Biochemist: The target is a CENP-V/GFA domain-containing protein from Pleosporales fungi, possibly just one domain of it, and the binder is an 84-residue minibinder.

Target sequence: MADTKVYDGVCHCGNVKYRIRLALPPQMDSDPGTKAKVTRIYKCNCTTCLKLNMFHTRPAEPENDFIVTSPSTIEELGIYNAFGGKNNWYFCKNCGVQCFGIGAEWVQEELDVNKWAGKEGGAEKFQKVWKTKALDILGPDGNPVHYVSANAVTIEGVDLIEWHDKKWVYYVNNRHGEKGSSRESARYGEPHAGGCY

Starting binder: GDYGENLEGLKEDLEELAEELIEIKEKSPEEFEKAKIRVKNMIRFWHEMVGPSLEELEEIKELYAKLGDESIENVFEEVIEEVQ

Backbone model:
């Protein structure tokens, strides 16, 4: 039975801050990563993900489950457009930590960040935050593209050892030029060659 | 739905799928129609999320031309027009 909690995300120096809702444990399927609206925890061995050291944590409902609270403008983030399109990798300009990858539209909203975090009886704290919205394009499966991936090492309070021990992490073989690399290579708890463990 | 992190290898996936679709079309028209929908989405997705060059688009389009499927060719033409 999944339980949804709010986690703080932060780079090393504190300049980049976000919040993410995660429903854990993730739904375990025979075809990892094929269901919509479920938490996905995975590692990809493509050269981009390997060199960025991305430990992917994708929230179940990214429009409702992910907000950036610092910095105040997206342009203050380090931005790496690896593919020339609408997917960007964001890092802290001060400490260099790769924080999240976004293939979505940014939308600014003012909201009570303490209420968003579920802090009952706490003081109100209204703040402008950045949220994401699906792109007006379809992915290969016919669903609107809404890519939000937080780097797990920037998420406070998660038990990464538990994630590995419980085999919640799936591994995808996306090495460039390798026959058989594909989404269908995804498997729980079994790394592929050339990836980062 | 499954949108993966296979942006880096998407061109190669489309190349492999072109070969597979030739066989699928011969063996199962029903499965071909399903695969065709996914391929058209993949082409548009490739354009939007990666931004292949005109040369890359023409290269892959030529592979898919062997199928003789007008709807797939129309998607390539649409995307190529947007690049130019």

What is the site like?

Structural biologist: Mostly loops, including the target's Phe83 to Asn87 and Leu135 to Val145, alongside strands bearing Arg40, Arg58 and Tyr147. The binder meets it with its N-terminal loop and second helix. All structures and effects here are computed, not measured, with outcomes drawn from comparing predicted interfaces. Each trial is judged against the reference, the best design so far.

Biochemist: The first trial is G1N+E8I. What do those binder residues touch?

Structural biologist: Gly1 has no steady contact. Glu8 lies against the target's Cys46 and Phe83 and hydrogen-bonds to Thr47 and Thr48, backbone included. The variant is a poorer predicted binder. Asn1 only grazes the target, while Ile8 keeps the packing but cannot make those hydrogen bonds, the likely cost.

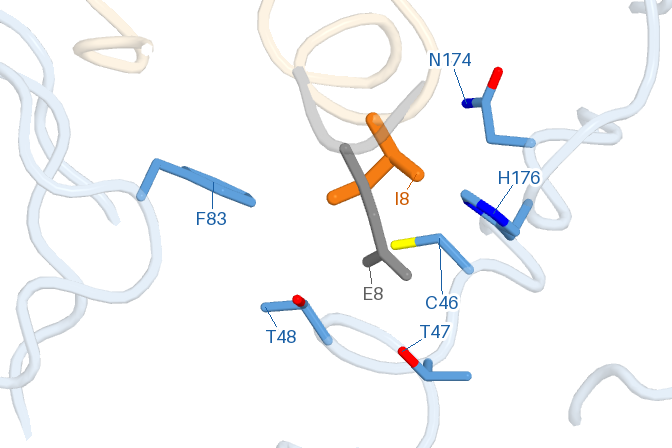
E8I near the target's Cys46, Thr47, Thr48 and Phe83, with the old side chain gray, the new one orange and target residues blue. Dashes in these pictures mark polar contacts in a single prediction; the text counts only contacts that most of the models share.

Biochemist: And E8H+V50H?

Structural biologist: Besides changing Glu8, this replaces Val50, which skims the target's Phe83 to Gly85. Predicted affinity decreases. His50 meets Phe83 and the pose shifts, but His8 retains only Cys46. Histidine apparently cannot stand in for a carboxylate at the threonines.

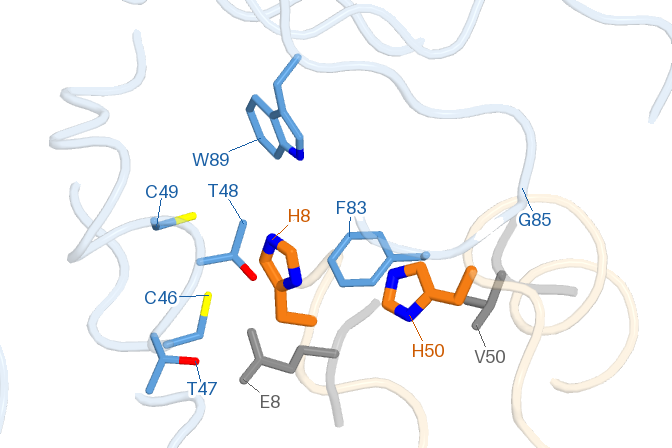
E8H+V50H with the target's Cys46, Thr47, Thr48, Phe83 and Gly85.

Biochemist: What about E5R+L7R?

Structural biologist: Glu5 rests on the target's Tyr42 and Cys44, and Leu7 on Phe83 and Asn87. The pair is predicted to be harmful. Arg5 moves to the target's Asn174 and Ser182, Arg7 hardly reaches Phe83, and the binder's Glu8 loses Thr47. Added positive charge may suit this arginine-bearing site badly.

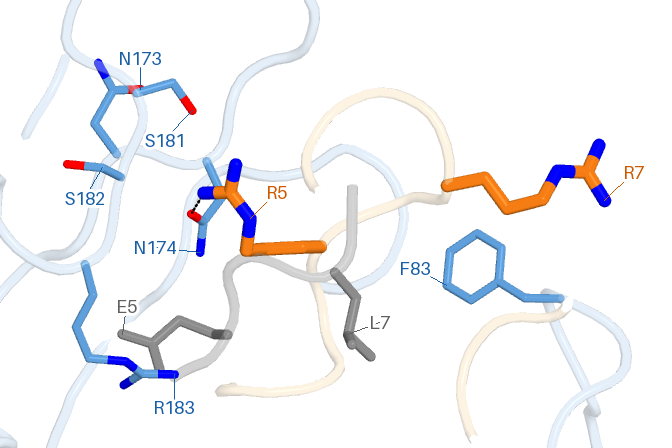
E5R+L7R near the target's Phe83, Asn174 and Ser182, with the old binder laid onto the new pose.

Biochemist: F45T+E48D is in the second helix.

Structural biologist: There Phe45 covers the target's Gly139, Pro140 and Val145, while Glu48 touches Ile137 and holds Lys86 by a salt bridge and a backbone hydrogen bond. This scores below the reference. The pose shifts, and Thr45 bonds to the target's Leu138 backbone but gives up Gly139 and Val145. Asp48 loses the salt bridge. Both side chains may be too short.

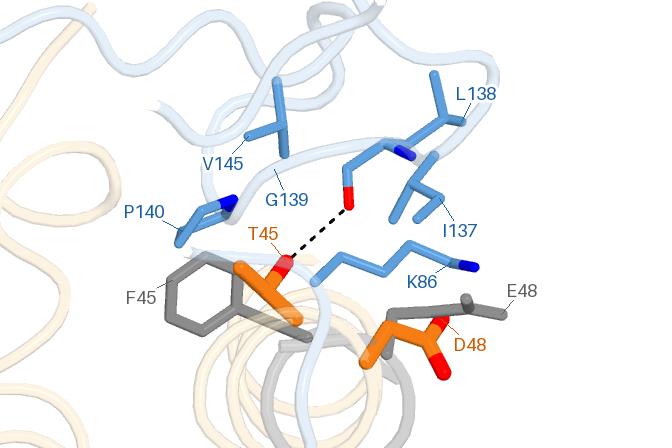
F45T+E48D with the target's Lys86, Ile137 to Pro140, and Val145.

Biochemist: What happens with G4M+R38K?

Structural biologist: Gly4 just brushes the target's Tyr147, and Arg38 leans on Pro140. The variant is predicted to bind more tightly and becomes the reference. Met4 settles against the target's Asn87, Val145 and Tyr147, while Lys38 keeps Pro140. Filling space with a flexible nonpolar chain is a plausible reason, though neither mutation is tried alone.

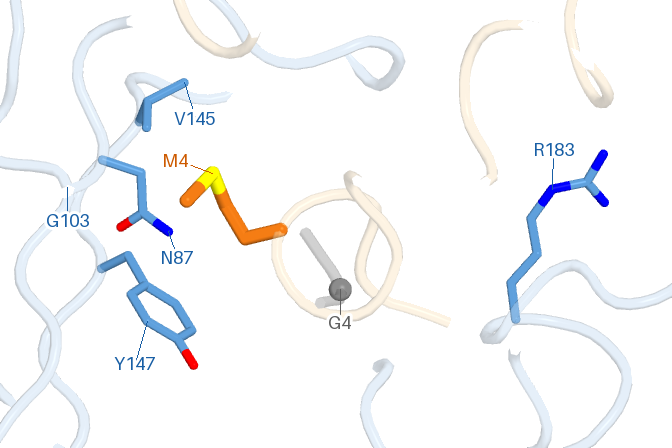
G4M beside the target's Asn87, Val145 and Tyr147.

Biochemist: How does D2E+Y3F compare?

Structural biologist: In this reference, Asp2 forms salt bridges with the target's Arg40 and Arg58, and Tyr3 touches Pro140 and Arg183. Predicted affinity falls. Glu2 and Phe3 preserve those contacts, so the cause is unclear, although the binder's Met4 slips off the target's Val145.

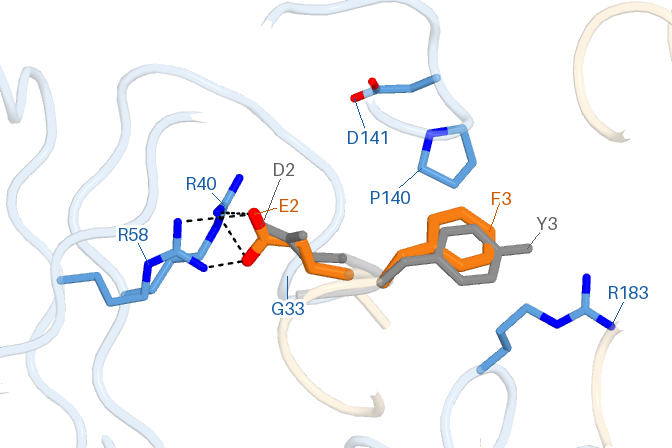
D2E+Y3F with the target's Arg40, Arg58, Pro140 and Arg183.

Biochemist: And Y3F+F45L?

Structural biologist: Both original rings touch the target's Pro140, with Tyr3 also reaching Arg183, and Phe45 reaching Gly139 and Val145. The design is predicted to bind more weakly. Each replacement keeps only Pro140. Leucine is hydrophobic, but probably too small to span this patch.

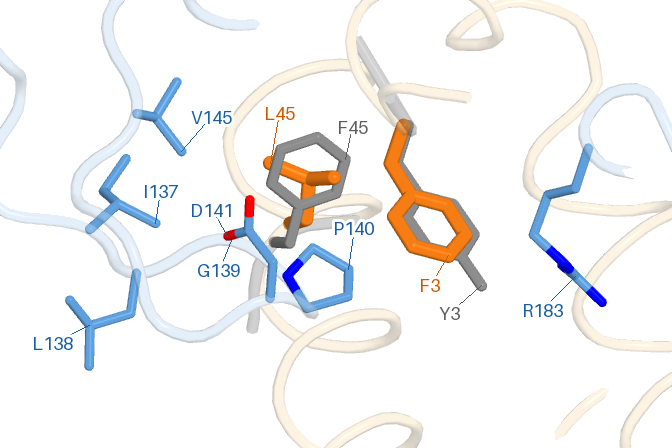
Y3F+F45L around the target's Gly139, Pro140, Val145 and Arg183.

Biochemist: What does N6Q+G51M do?

Structural biologist: Asn6 sits against the target's Asn174, and Gly51 grazes Phe83 to Gly85. The pair is predicted to be harmless, scoring about level, so the reference stays. Gln6 has only glancing contacts, while Met51 meets the target's Gly84. Small gains and losses may cancel.

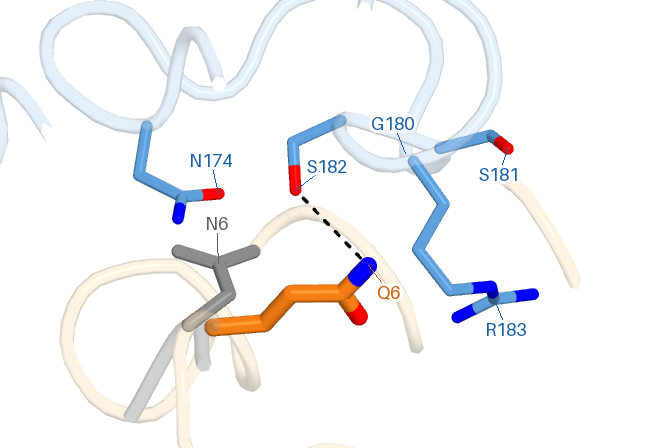
N6Q near the target's Asn174 and Ser181 to Arg183.

Biochemist: Next is E5Q+D13H.

Structural biologist: Glu5 now pairs with the target's Arg40 and Arg58, touches Tyr42, and hydrogen-bonds to Tyr170 and Asn174. Asp13, in the first helix, has no steady partner. The result is a poorer predicted binder. His13 also stays clear, and Gln5 keeps only Tyr42. Since glutamine is nearly glutamate's shape, the lost charge probably matters.

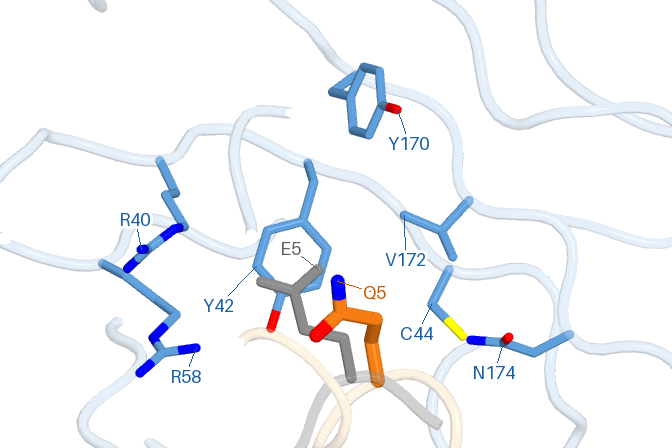
E5Q with the target's Arg40, Tyr42, Arg58, Tyr170 and Asn174.

Biochemist: What about G1Q+M42F?

Structural biologist: Gly1 skims the target's Gly33 and Thr34, and Met42 lies on Pro140. Predicted affinity increases, making this the reference. Gln1 reaches the target's Arg183, and Phe42 stays on Pro140. Aromatic rings stack well on proline, but either mutation could be responsible.

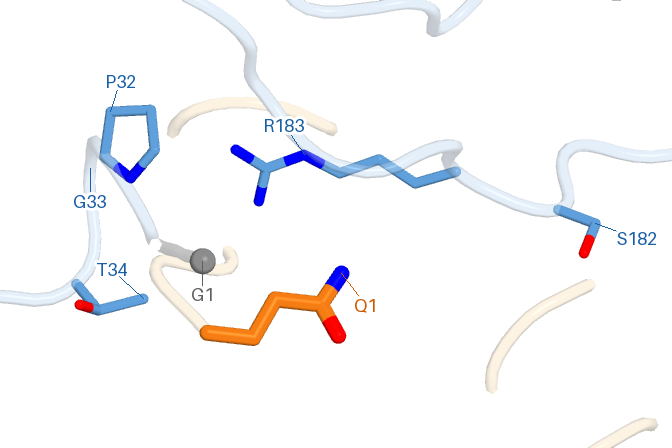
G1Q near the target's Gly33, Thr34 and Arg183.

Biochemist: And E12L+F42I?

Structural biologist: Glu12 is only marginally in contact with the target's His176, and Phe42 sits on Pro140. This scores far below the reference. Leu12 makes little contact, Ile42 still touches the proline, and the binder's Lys38 leaves it. A branched chain may fit less well than a ring, though the contacts hardly explain so large a drop.

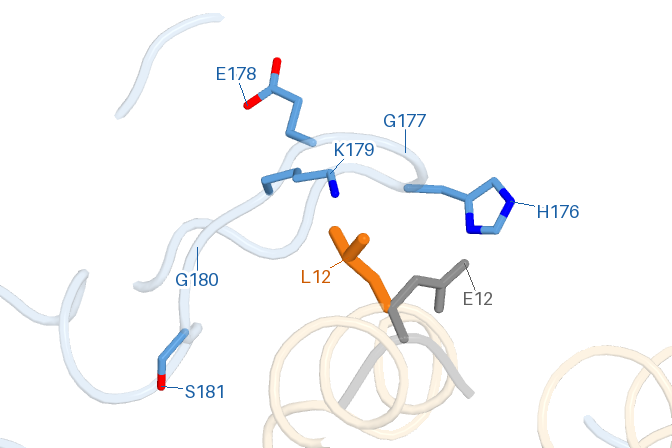
E12L beside the target's His176, Gly177 and Glu178.

Biochemist: How does E5F+N41L fare?

Structural biologist: Glu5 has its polar network around the target's Arg40 and Arg58, and Asn41 touches Leu138 and Pro140. The variant is predicted to bind much more weakly. Leu41 keeps both contacts, but Phe5 turns to the target's Tyr147. Abandoning the salt bridges is the likelier cause.

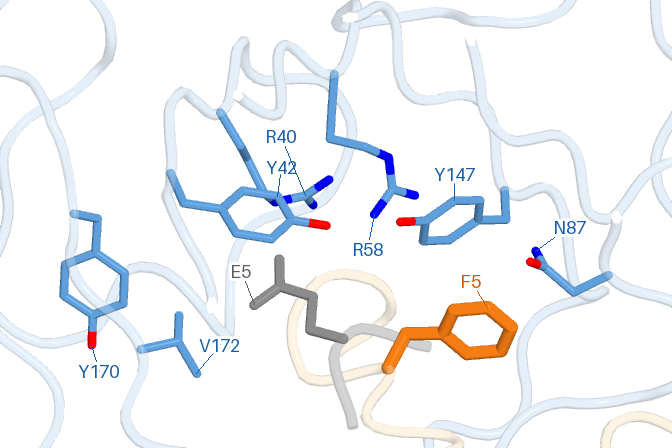
E5F with the target's Arg40, Arg58, Tyr147 and Tyr170.

Biochemist: What of F45V+V50N?

Structural biologist: Phe45 spans the target's Gly139, Pro140 and Val145, and Val50 now rests on Phe83. Predicted affinity decreases sharply. The binder cannot be placed reliably, so its new contacts are unknown. Shrinking one nonpolar side chain and making another polar could both contribute.

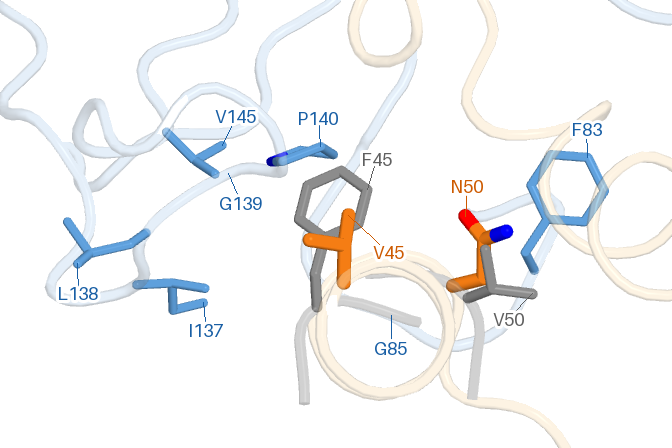
F45V+V50N with the target's Phe83, Gly139, Pro140 and Val145.

Biochemist: And D2E+F45D?

Structural biologist: Asp2 pairs with the target's Arg40 and Arg58, and Phe45 covers the Pro140 patch. This is a far poorer predicted binder, again without a trustworthy pose. A carboxylate should suit that nonpolar patch badly, but D2E also appears in an earlier decline and may share the blame.

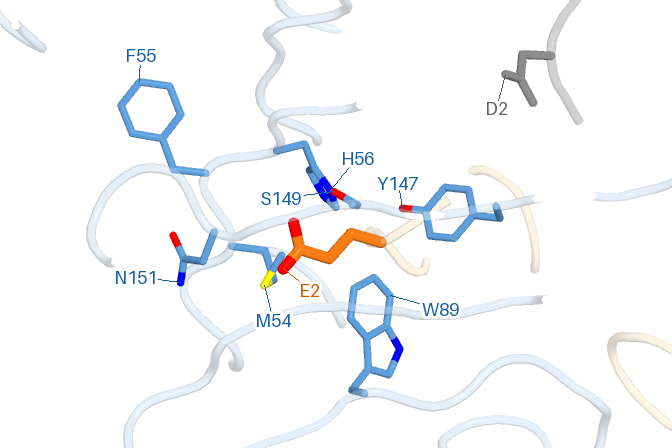
D2E with the variant laid onto the earlier design's pose, near the target's Phe55, His56, Trp89 and Tyr147.

Biochemist: What comes of D2L+F42M?

Structural biologist: These replace Asp2 at the target's arginines and Phe42 at Pro140. The combination is predicted to be very harmful. Leu2 forms no salt bridges, and the binder's Glu5 loses its bond to the target's Tyr170. Met42 still meets Pro140, but reverting it may undo some of the earlier gain.

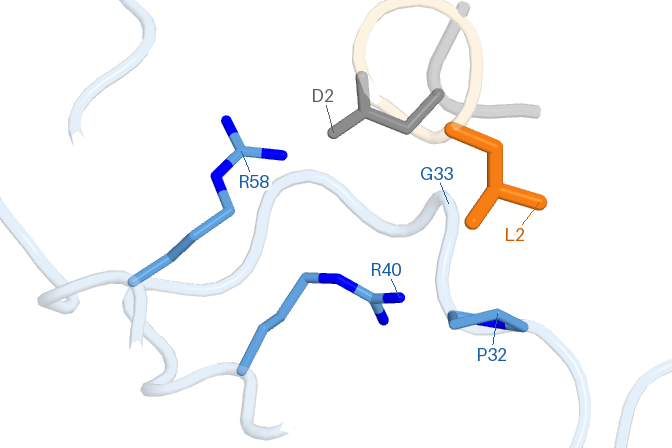
D2L near the target's Pro32, Arg40 and Arg58.

Biochemist: How about Q1R+M49F?

Structural biologist: Gln1 touches the target's Arg183, and Met49 nestles among Lys86, Asn87, Leu135 and Val145. The design scores far below the reference. Yet Arg1 adds hydrogen bonds, and Phe49 extends to the target's Gly103, Ile137 and Tyr147. The binder's Met4 and Leu7 both lose the target's Asn87, so the ring may crowd its neighbors. Arg1 also puts like charge beside Arg183.

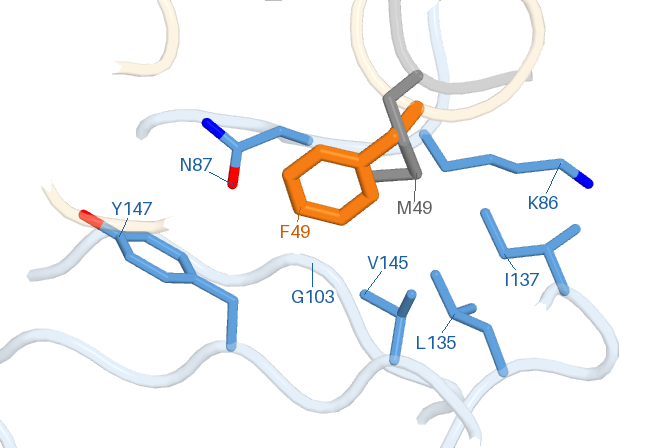
M49F among the target's Lys86, Asn87, Leu135, Val145 and Tyr147.

Biochemist: And N41Y+F45L?

Structural biologist: Asn41 borders the target's Leu138 and Pro140, with Phe45 alongside on Gly139, Pro140 and Val145. Predicted binding is much weaker. Tyr41 picks up Gly139, but Leu45 again keeps only Pro140. A ring one helical turn away does not seem to replace Phe45.

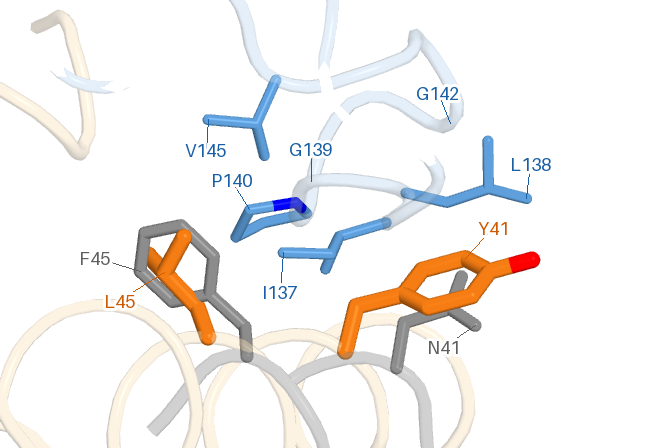
N41Y+F45L with the target's Leu138 to Pro140 and Val145.

Biochemist: What does D13E+V50A do?

Structural biologist: Asp13 lightly touches the target's Ser181, and Val50 rests on Phe83. This is a better predicted binder and becomes the reference. Glu13 grazes the target's Ser181 to Arg183, and Ala50 skims Phe83 and Gly85. Such faint contacts explain little, although both replacements favor helices.

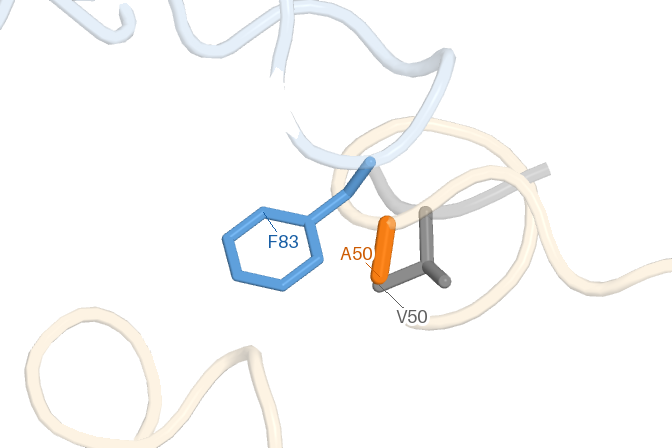
V50A beside the target's Phe83.

Biochemist: Which design is best overall?

Structural biologist: The one carrying G1Q+G4M+D13E+R38K+M42F+V50A. It scores far above the start, with a confidently predicted interface.

Final binder: QDYMENLEGLKEELEELAEELIEIKEKSPEEFEKAKIKVKNFIRFWHEMAGPSLEELEEIKELYAKLGDESIENVFEEVIEEVQ

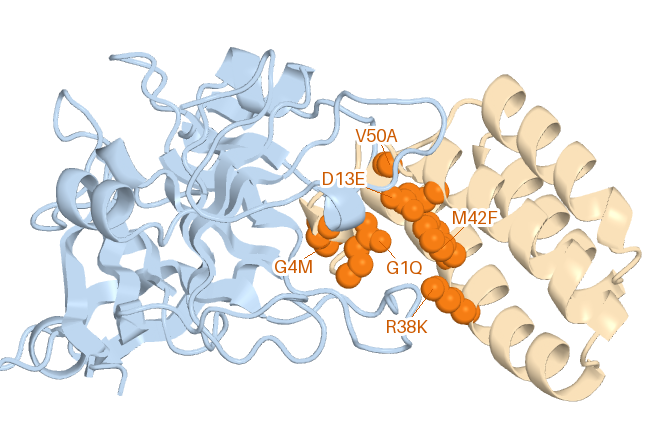
The whole final complex, with the target pale blue, the binder pale orange and side chains that differ from the start as orange spheres.

Biochemist: So what does this target want from a binder?

Structural biologist: Every trial pairs mutations, so individual roles are inferred. In the binder's N-terminal loop, the predictions favor Asp2 and Glu5 facing the target's Arg40 and Arg58, and Glu8 hydrogen-bonding at Thr47 and Thr48. They also favor Gln1 by the target's Arg183, Tyr3 on Pro140, Met4 against Val145 and Tyr147, and Leu7 on Phe83.

In the second helix, they favor aromatic Phe42 and Phe45 over the target's Pro140, Glu48 long enough to reach Lys86, flexible Met49 beside Leu135, and a small nonpolar residue at binder position 50. They weigh against removing the loop's negative charges, shrinking Phe45, or assuming that a bulkier side chain helps just because it touches more of the target.